The target is a Knr4/Smi1-like domain-containing protein from Cyanophyceae.

Target sequence: MFTKKLLPCTQEQVCCLEQRFGLTFPVAYQEFLLWGGICAGGLFEGSNCFYKSLPELRQGAEELLNRDEFPELLPEDAFVFLIHQGYIFWFFRTSEGDDPPVYGYEEGAAPIPYTSVPFKKLSSSFSKFLAELLEEEVGVRKRLQE

Starting antibody Fv, with heavy and light chains each numbered sequentially: VH: EVQLQQSGPELVQPGASVKISCKTSGYTLFIPYKHWVKQSHGKSLEWIGGISRFDGETSYKQSFKDKATLTVDKSSSTAYMELNSLTSEDSAVYYCATGRLLYWGQGTLVTVSA VL: DILLTQSPAILSVSPGERVSFSCRASQSVKKKLHWFQQRINGSPRLLIEYATTLASGIPSRFSGSGSGTDFTLTINSVESEDIADYYCQQSRRGPITFGSGTKLEIK

Here is the predicted structure of the unmutated complex.
Amino acid sequence: MFTKKLLPCTQEQVCCLEQRFGLTFPVAYQEFLLWGGICAGGLFEGSNCFYKSLPELRQGAEELLNRDEFPELLPEDAFVFLIHQGYIFWFFRTSEGDDPPVYGYEEGAAPIPYTSVPFKKLSSSFSKFLAELLEEEVGVRKRLQE
Amino acid sequence: EVQLQQSGPELVQPGASVKISCKTSGYTLFIPYKHWVKQSHGKSLEWIGGISRFDGETSYKQSFKDKATLTVDKSSSTAYMELNSLTSEDSAVYYCATGRLLYWGQGTLVTVSA
Amino acid sequence: DILLTQSPAILSVSPGERVSFSCRASQSVKKKLHWFQQRINGSPRLLIEYATTLASGIPSRFSGSGSGTDFTLTINSVESEDIADYYCQQSRRGPITFGSGTKLEIK
């Protein structure tokens, strides 16, 4: 039996990312990076959302939107923090505060007309989103352990 | 591994309504959308509509807009489809499926008897 | 709506034979055309994504080709377990639509 790793980014690594992107991360997202920004104990397994992947995610999301012929562009202030296997991405907008809403896109959404907004709001805040996902992860692990 | 479990078969009278459930088990992190598909006996598959589990927003094929109502219970990972004003033309197997149609429920037979 | 026309409605072949299923779209769907298998009393099962990409767990005897409006699913050596209905589906334009289906029978 082995335990999945939880490895945070250092403060220096967070600052390095901010310099690279020319922005200041929302506080809630900094807290995620300082908690599990390199590995998150199995959370998000199979996704690109950790330190080394982050610089490439916006381009990957833009490529998905283009090949799916989605009619809207990513907002200029969008920060893509997760891509799952090339067909889902999640982002927040840096202009929307220190605990911003989370938005998402799934491949195949372009032909299905949703009437409210071009990108689905998955949560009203990043911290609530992460807490909900952690609760789901803990629940799955408890069921597997009996 | 994702499994979609649908409610059992329904035998109903014309004019009645029926509500079909679709429960997703397993890891649901990357299943933001559920689709519903109709298959009449000996006929092809017809997309009815879809629903987002995160905000409940729906999209319908125009021909089903007044026939079907899709809802979701976020806490139980269960999506629902209600079919109203049933006629014999509504007799079919109804499936739920994930957004990329990769995972499908087992189907729910609805029979509208005269 | 994009109409997908499958032909023929029924294919009847012997085990081991090569068989091809045709799907024609009423307008270009580029490569956003997918193939499903449905065995009797079963749910649809994804075989091919994006015209040519074999889905996970699908035997290599299945292959897909085509783009635009004309698409082909091929089984290079039919086995008895391949008895099923086969559907194409497009995801380029809403609403999502399915083809009329082709039934595969084994002699």
């Amino acid at each position: 039996m082995f335990t999945k790793k939880l490895l945070p980014c250092t403060q220096e690594q967070v600052c390095c990312l901010e310099q690279r992107f020319g922005l200041t991360f929302p506080v809630a997202y900094q807290e995620f990076l300082l908690w599990g920004g390199i590995c998150a104990g199995g959370l998000f397994e199979g996704s690109n959302c950790f330190y080394k992947s982050l610089p490439e995610l916006r381009q990957g999301a833009e490529e998905l939107l283009n090949r799916d012929e989605f009619p809207e562009l990513l907002p200029e202030d969008a920060f893509v923090f997760l891509i799952h296997q090339g067909y889902i991405f999640w982002f927040f907008r840096t202009s929307e505060g220190d605990d911003p809403p989370v938005y998402g896109y799934e491949e195949g959404a372009a032909p299905i007309p949703y009437t409210s907004v071009p990108f689905k709001k998955l949560s009203s805040s990043f911290s609530k989103f992460l807490a909900e996902l952690l609760e789901e992860e803990v629940g799955v692990r408890k069921r597997l352990q009996e | 591994e994702v499994q979609l479990q649908q409610s059992g078969p329904e035998l109903v009278q014309p004019g009645a309504s029926v509500k079909i459930s679709c429960k997703t088990s397993g890891y649901t992190l990357f299943i933001p959308y559920k689709h519903w598909v109709k298959q009449s006996h000996g006929k092809s598959l017809e997309w009815i509509g879809g629903i987002s589990r995160f905000d409940g927003e729906t999209s319908y094929k125009q021909s089903f807009k007044d026939k079907a109502t899709l809802t979701v219970d976020k806490s139980s990972s269960t999506a629902y489809m209600e079919l109203n004003s049933l006629t014999s033309e509504d007799s079919a197997v109804y499936y739920c499926a994930t957004g990329r149609l990769l995972y499908w429920g087992q189907g729910t037979l609805v029979t509208v008897s005269a | 709506d994009i109409l997908l026309t499958q032909s023929p409605a029924i294919l009847s072949v012997s085990p081991g034979e090569r068989v091809s299923f045709s799907c024609r779209a009423s307008q270009s769907v580029k490569k956003k055309l997918h193939w499903f298998q449905q065995r009797i009393n079963g749910s649809p099962r994804l075989l091919i994504e994006y015209a040519t990409t074999l889905a996970s767990g699908i035997p290599s005897r299945f292959s897909g080709s085509g783009s635009g409006t004309d698409f082909t699913l091929t089984i290079n050596s039919v086995e008895s377990e391949d008895i099923a209905d086969y559907y194409c589906q497009q995801s380029r334009r809403g609403p999502i639509t399915f083809g009329s289906g082709t039934k595969l029978e084994i002699k």

All structures and outcomes here are computed predictions, untested by experiment.

What happens to predicted binding when the binder carries heavy D55S? It deteriorates sharply. Asp55, in CDR-H2, only grazes target Lys120 and Lys121, yet with serine the complex cannot be modelled reliably. So faint a contact hardly explains the loss, though a negative charge near these lysines may matter.

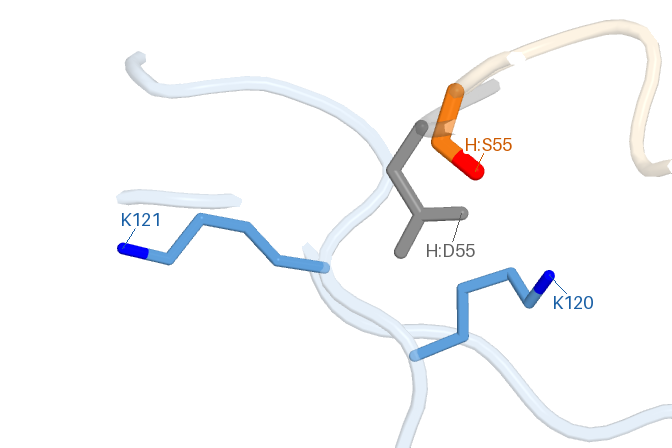
Heavy D55S beside target Lys120 and Lys121, with the old side chain gray, the new one orange and target residues blue. Each close-up shows one of several predicted models, with close polar atoms joined by dashes; the text counts only contacts that most of the models share.

What does light R92L do to predicted affinity? It reduces it. Arg92, in CDR-L3, forms a salt bridge with target Glu69. Leucine has no charge to offer that carboxylate, a likely reason for the decline, although this variant's placement is too uncertain to show new contacts.

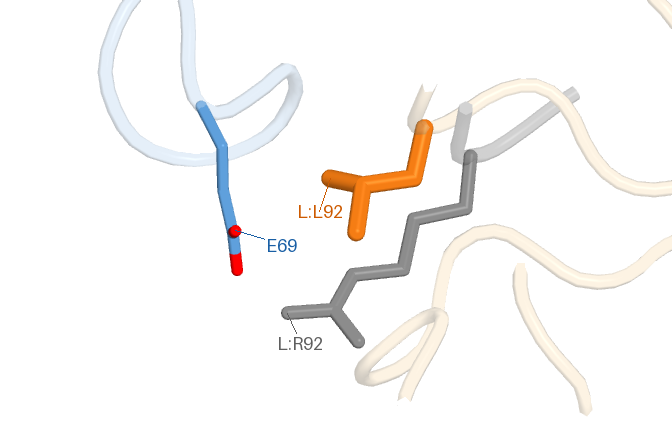
Light R92L near target Glu69.

With heavy Y33K and light K32R, does the modelled binder become less sticky? Yes, it does. Heavy Tyr33, in CDR-H1, lies against target Glu106, Tyr114 and Lys120, whereas lysine merely brushes Glu106. In CDR-L1, arginine keeps light Lys32's salt bridge to target Asp68 but loses its other contacts there and the bridge to Glu69. Either mutation could be responsible.

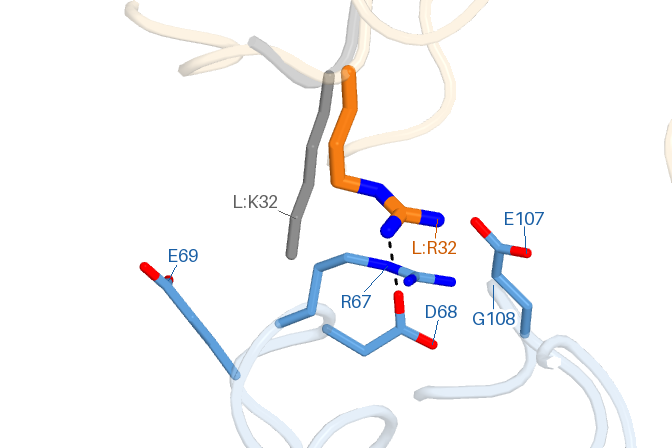
Light K32R among target Arg67, Asp68, Glu69 and Glu107.

Is predicted binding weaker or stronger with heavy Y27E and T28R? Neither, to any clear degree. In CDR-H1, Tyr27 contacts target Glu137 and Val140, and Thr28 hydrogen-bonds to Glu136. After the mutations the binder shifts: Glu27 hydrogen-bonds to target His84, while Arg28 forms a salt bridge with Glu137 and rests on Val140. The new contacts seem to balance the old, and the starting design stays.

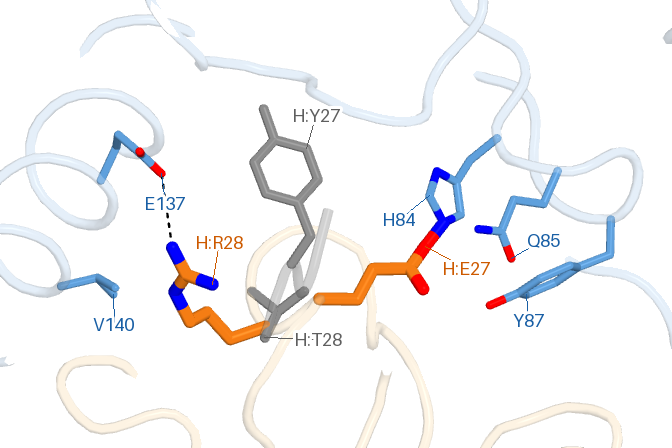
Heavy Y27E and T28R near target His84, Glu137 and Val140, with the old binder overlaid on the new pose.

How does predicted binding shift, if at all, with heavy F30L? It shifts downward. Phe30, in CDR-H1, sits against target Leu82, His84, Ile88 and Trp90. Leucine keeps His84 and Trp90 and reaches Phe44, but leaves Leu82 and Ile88. The binder moves, and heavy Leu29 loses its hold on target Phe44 and Trp90. A broad aromatic ring probably fills this largely hydrophobic patch better.

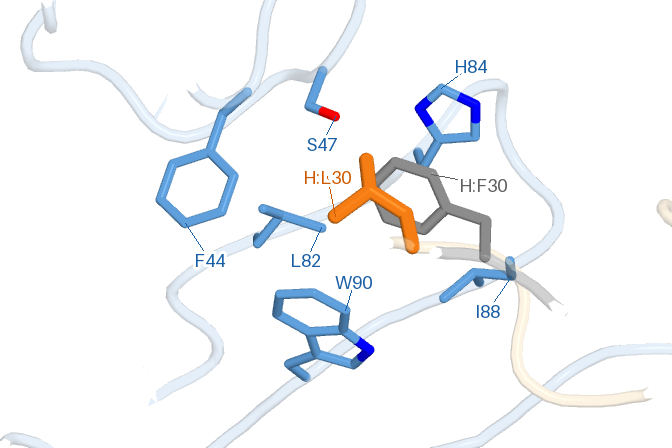
Heavy F30L among target Phe44, Leu82, His84, Ile88 and Trp90.

What becomes of binding with heavy Y27N? It is predicted to stay about level. Tyrosine's hydrogen bond and packing with target Glu137 vanish, and the smaller asparagine only skims Val140. Those contacts apparently contribute little, but removing them gains nothing, so Tyr27 remains.

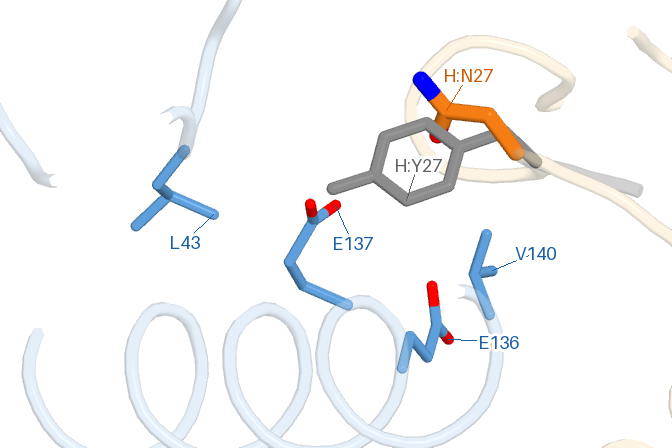
Heavy Y27N near target Glu137 and Val140.

What do heavy D55Y and light Y50L do to computed affinity? They lower it. Heavy Tyr55 packs against target Lys120, which aspartate only grazed, but the negative charge is gone again. In CDR-L2, light Tyr50 hydrogen-bonds to target Glu107; leucine cannot, and touches Arg67 instead. Both mutations remove a polar partner for a charged residue, so the cost cannot be assigned to one.

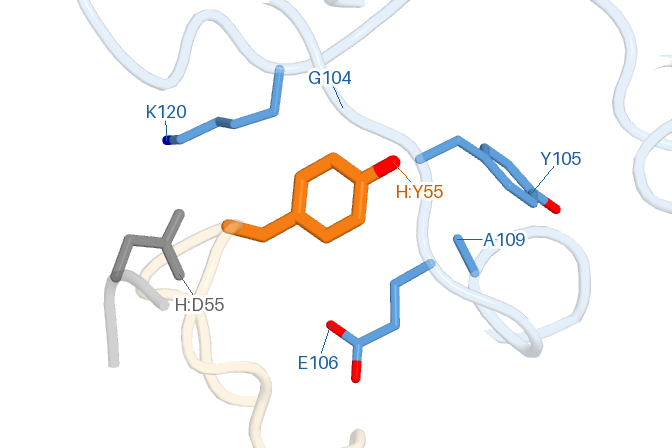
Heavy D55Y near target Glu106 and Lys120, with the old binder overlaid on the new pose.

Does heavy L29Y make the modelled binder less sticky? No, it becomes stickier. Leu29, in CDR-H1, touches target Phe44, Trp90 and Leu133. Tyrosine gives up Phe44 but keeps the other two, and its backbone hydrogen-bonds to Glu136. The larger ring may seat the loop better against this hydrophobic surface. This becomes the best design so far.

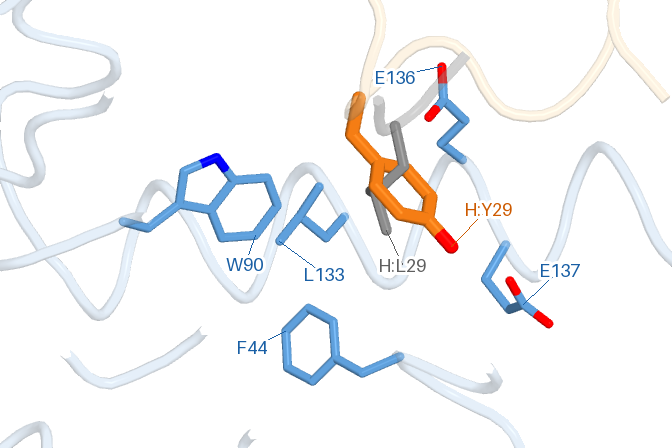
Heavy L29Y among target Phe44, Trp90, Leu133 and Glu136.

Weaker or stronger: the binder with heavy F54Y and L102R? Weaker, the prediction says. In CDR-H2, Tyr54 rests on target Leu122 just as phenylalanine does. In CDR-H3, Arg102 reaches target Tyr87, where leucine has no steady contact. Meanwhile heavy Tyr33 loses target Glu106, and heavy Glu57 loses its hydrogen bond to the Thr115 backbone. These indirect losses may outweigh the gain, and neither mutation is kept.

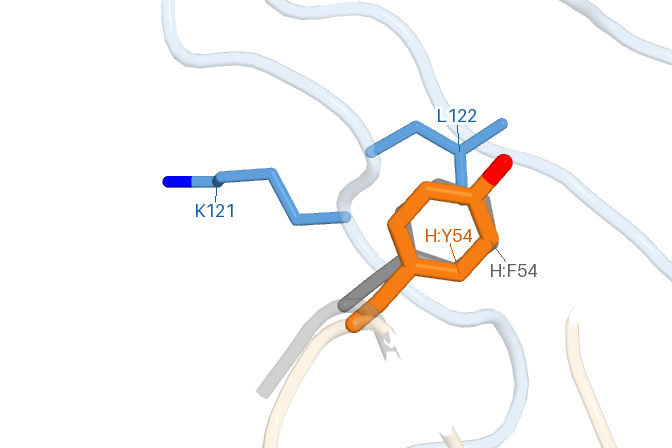
Heavy F54Y beside target Lys121 and Leu122.

Which way, if any, does binding move with heavy Y27W and light G94K? It is predicted to move down. Heavy Trp27 still hydrogen-bonds to target Glu137 and trades Val140 for Leu43. In CDR-L3, light Lys94 packs against target Pro111, and the backbone hydrogen bond that glycine makes there moves to Ile112. The binder shifts, parting heavy Tyr33 from target Tyr114 and heavy Trp47 from Ile112. Added bulk at either site may be what displaces it.

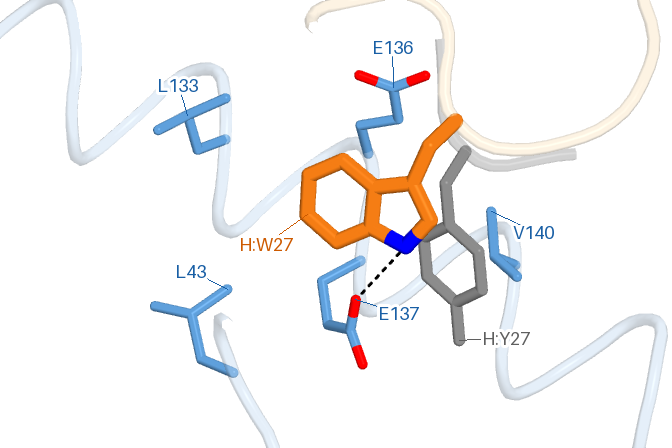
Heavy Y27W near target Leu43, Glu137 and Val140.

What happens to binding when the binder carries heavy E57D? It is predicted to improve. Glu57, in CDR-H2, touches target Tyr114, hydrogen-bonds to the Thr115 backbone and forms a salt bridge with Lys120. Aspartate keeps the salt bridge and Tyr114, while packing against and hydrogen-bonding to both Thr115 and Ser116. The same charge on a shorter side chain seems to fit this loop more snugly. Asp57 joins Tyr29 in the best design so far.

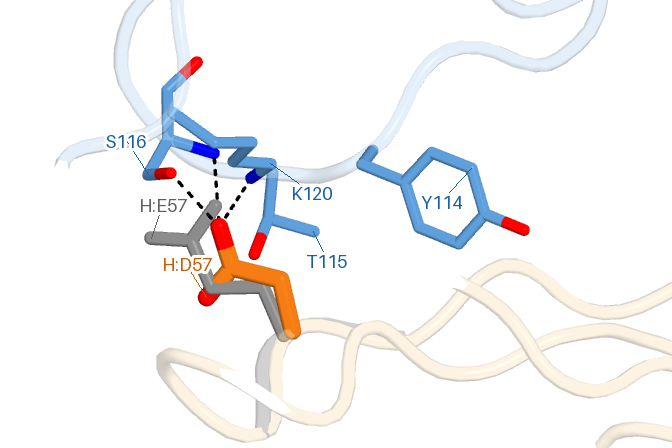
Heavy E57D among target Tyr114, Thr115, Ser116 and Lys120.

What do heavy S52P and light K32R do to predicted affinity? They leave it about unchanged. Heavy Ser52, in CDR-H2, just brushes target Tyr114 and Lys120, whereas proline packs against Leu122. Light Arg32 gives up lysine's bonds to target Arg67 and Glu69 for hydrogen bonds to Tyr105 and the backbone of Asp68, Gly108 and Ala109. The binder shifts, and heavy Thr28 loses target Glu136. Gains and losses appear to cancel, and the pair is set aside.

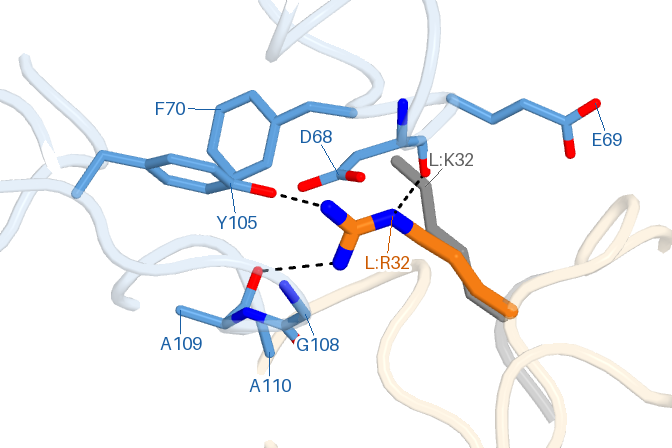
Light K32R among target Asp68, Glu69, Tyr105, Gly108 and Ala109, with the old binder overlaid on the new pose.

With heavy P32I and F54Y, is the binder expected to be less sticky? No, it is predicted to be stickier. Pro32, in CDR-H1, touches only target Glu106. Isoleucine spreads across target Ile88, Gly104, Tyr105, Glu106, Lys120 and Leu122. Unlike proline it has a backbone NH, and the backbones of heavy Ile32 and Tyr33 now hydrogen-bond to target Glu106. Tyr54 stays on target Leu122, like phenylalanine before it. The contacts point to Ile32, though neither mutation is tested alone. Both are carried forward.

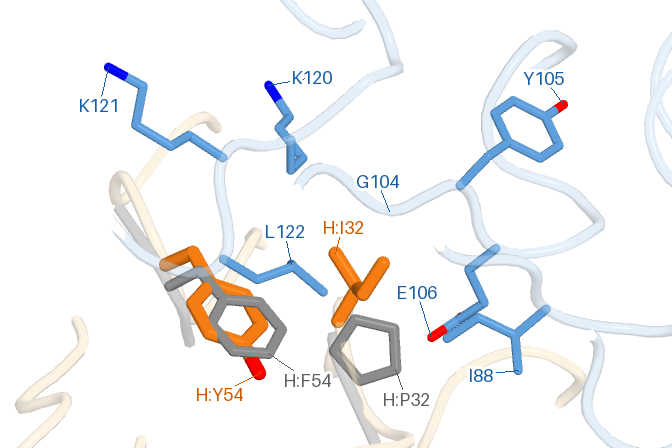
Heavy P32I and F54Y near target Ile88, Glu106, Lys120 and Leu122.

Is modelled binding weaker or stronger with heavy Y33M? Much weaker. Methionine retains the backbone hydrogen bond to target Glu106 but none of tyrosine's packing against Glu106, Ala109, Tyr114 and Lys120. Heavy Asp55 also loses its salt bridge to target Lys120, and heavy Asp57 leaves Tyr114. The flat ring seems to organize this region in a way a flexible chain cannot, which also fits the earlier lysine result.

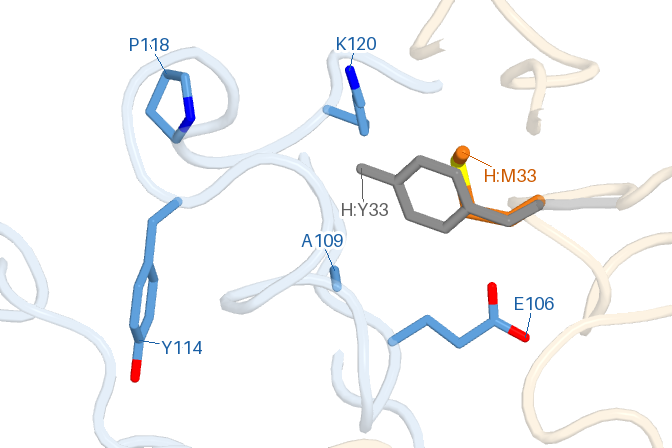
Heavy Y33M among target Glu106, Ala109, Tyr114 and Lys120.

How does computed binding shift, if at all, with heavy S52D? It shifts downward. Ser52 by now packs against target Lys120, and aspartate adds a salt bridge to it. However, heavy Asp55 loses its own bridge to that lysine, and heavy Ser59 loses a hydrogen bond to the backbone of target Pro113. With heavy Asp55 and Asp57 already close by, another carboxylate probably competes for the same positive charge.

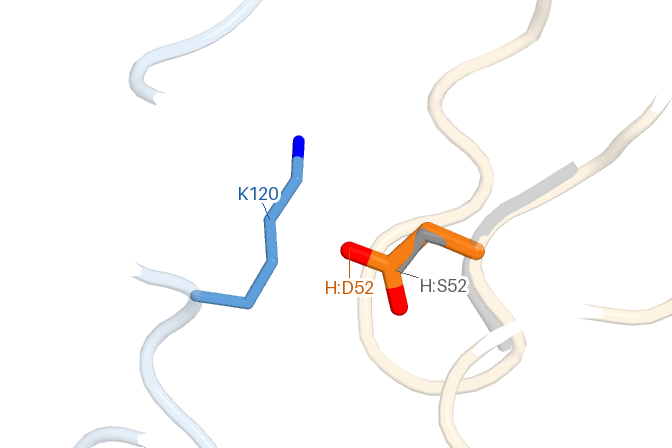
Heavy S52D beside target Lys120.

The best design overall carries heavy L29Y, P32I, F54Y and E57D. It is predicted to bind far better than the starting design, with a confidently modelled interface.

Final sequence: VH: EVQLQQSGPELVQPGASVKISCKTSGYTYFIIYKHWVKQSHGKSLEWIGGISRYDGDTSYKQSFKDKATLTVDKSSSTAYMELNSLTSEDSAVYYCATGRLLYWGQGTLVTVSA VL: DILLTQSPAILSVSPGERVSFSCRASQSVKKKLHWFQQRINGSPRLLIEYATTLASGIPSRFSGSGSGTDFTLTINSVESEDIADYYCQQSRRGPITFGSGTKLEIK

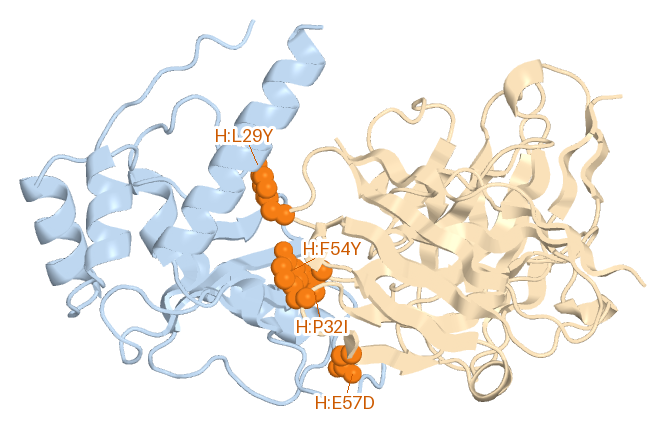
The whole final complex, with the target pale blue, the binder pale orange and side chains that differ from the start shown as orange spheres.

For this target, the predictions favor an interface built around CDR-H1 and CDR-H2. Aromatic rings at heavy 29 and 30 cover the hydrophobic patch around target Trp90, and tyrosine at heavy 33 lies against Glu106, Tyr114 and Lys120. Isoleucine at heavy 32, tested only together with Tyr54, supplies broad packing and a backbone hydrogen bond. Target Lys120 is best served by aspartates at heavy 55 and 57, the latter also gripping the Thr115 and Ser116 loop. On the light chain, the predictions favor keeping positive charge toward target Glu69, especially Arg92.

Heavy 27 is tolerant of smaller polar residues. The mutations to avoid are those that replace the rings at heavy 30 or 33, strip the charge from heavy 55 or light 92, or crowd another acid in at heavy 52. A new contact is no sure gain in these models when it displaces the ones around it.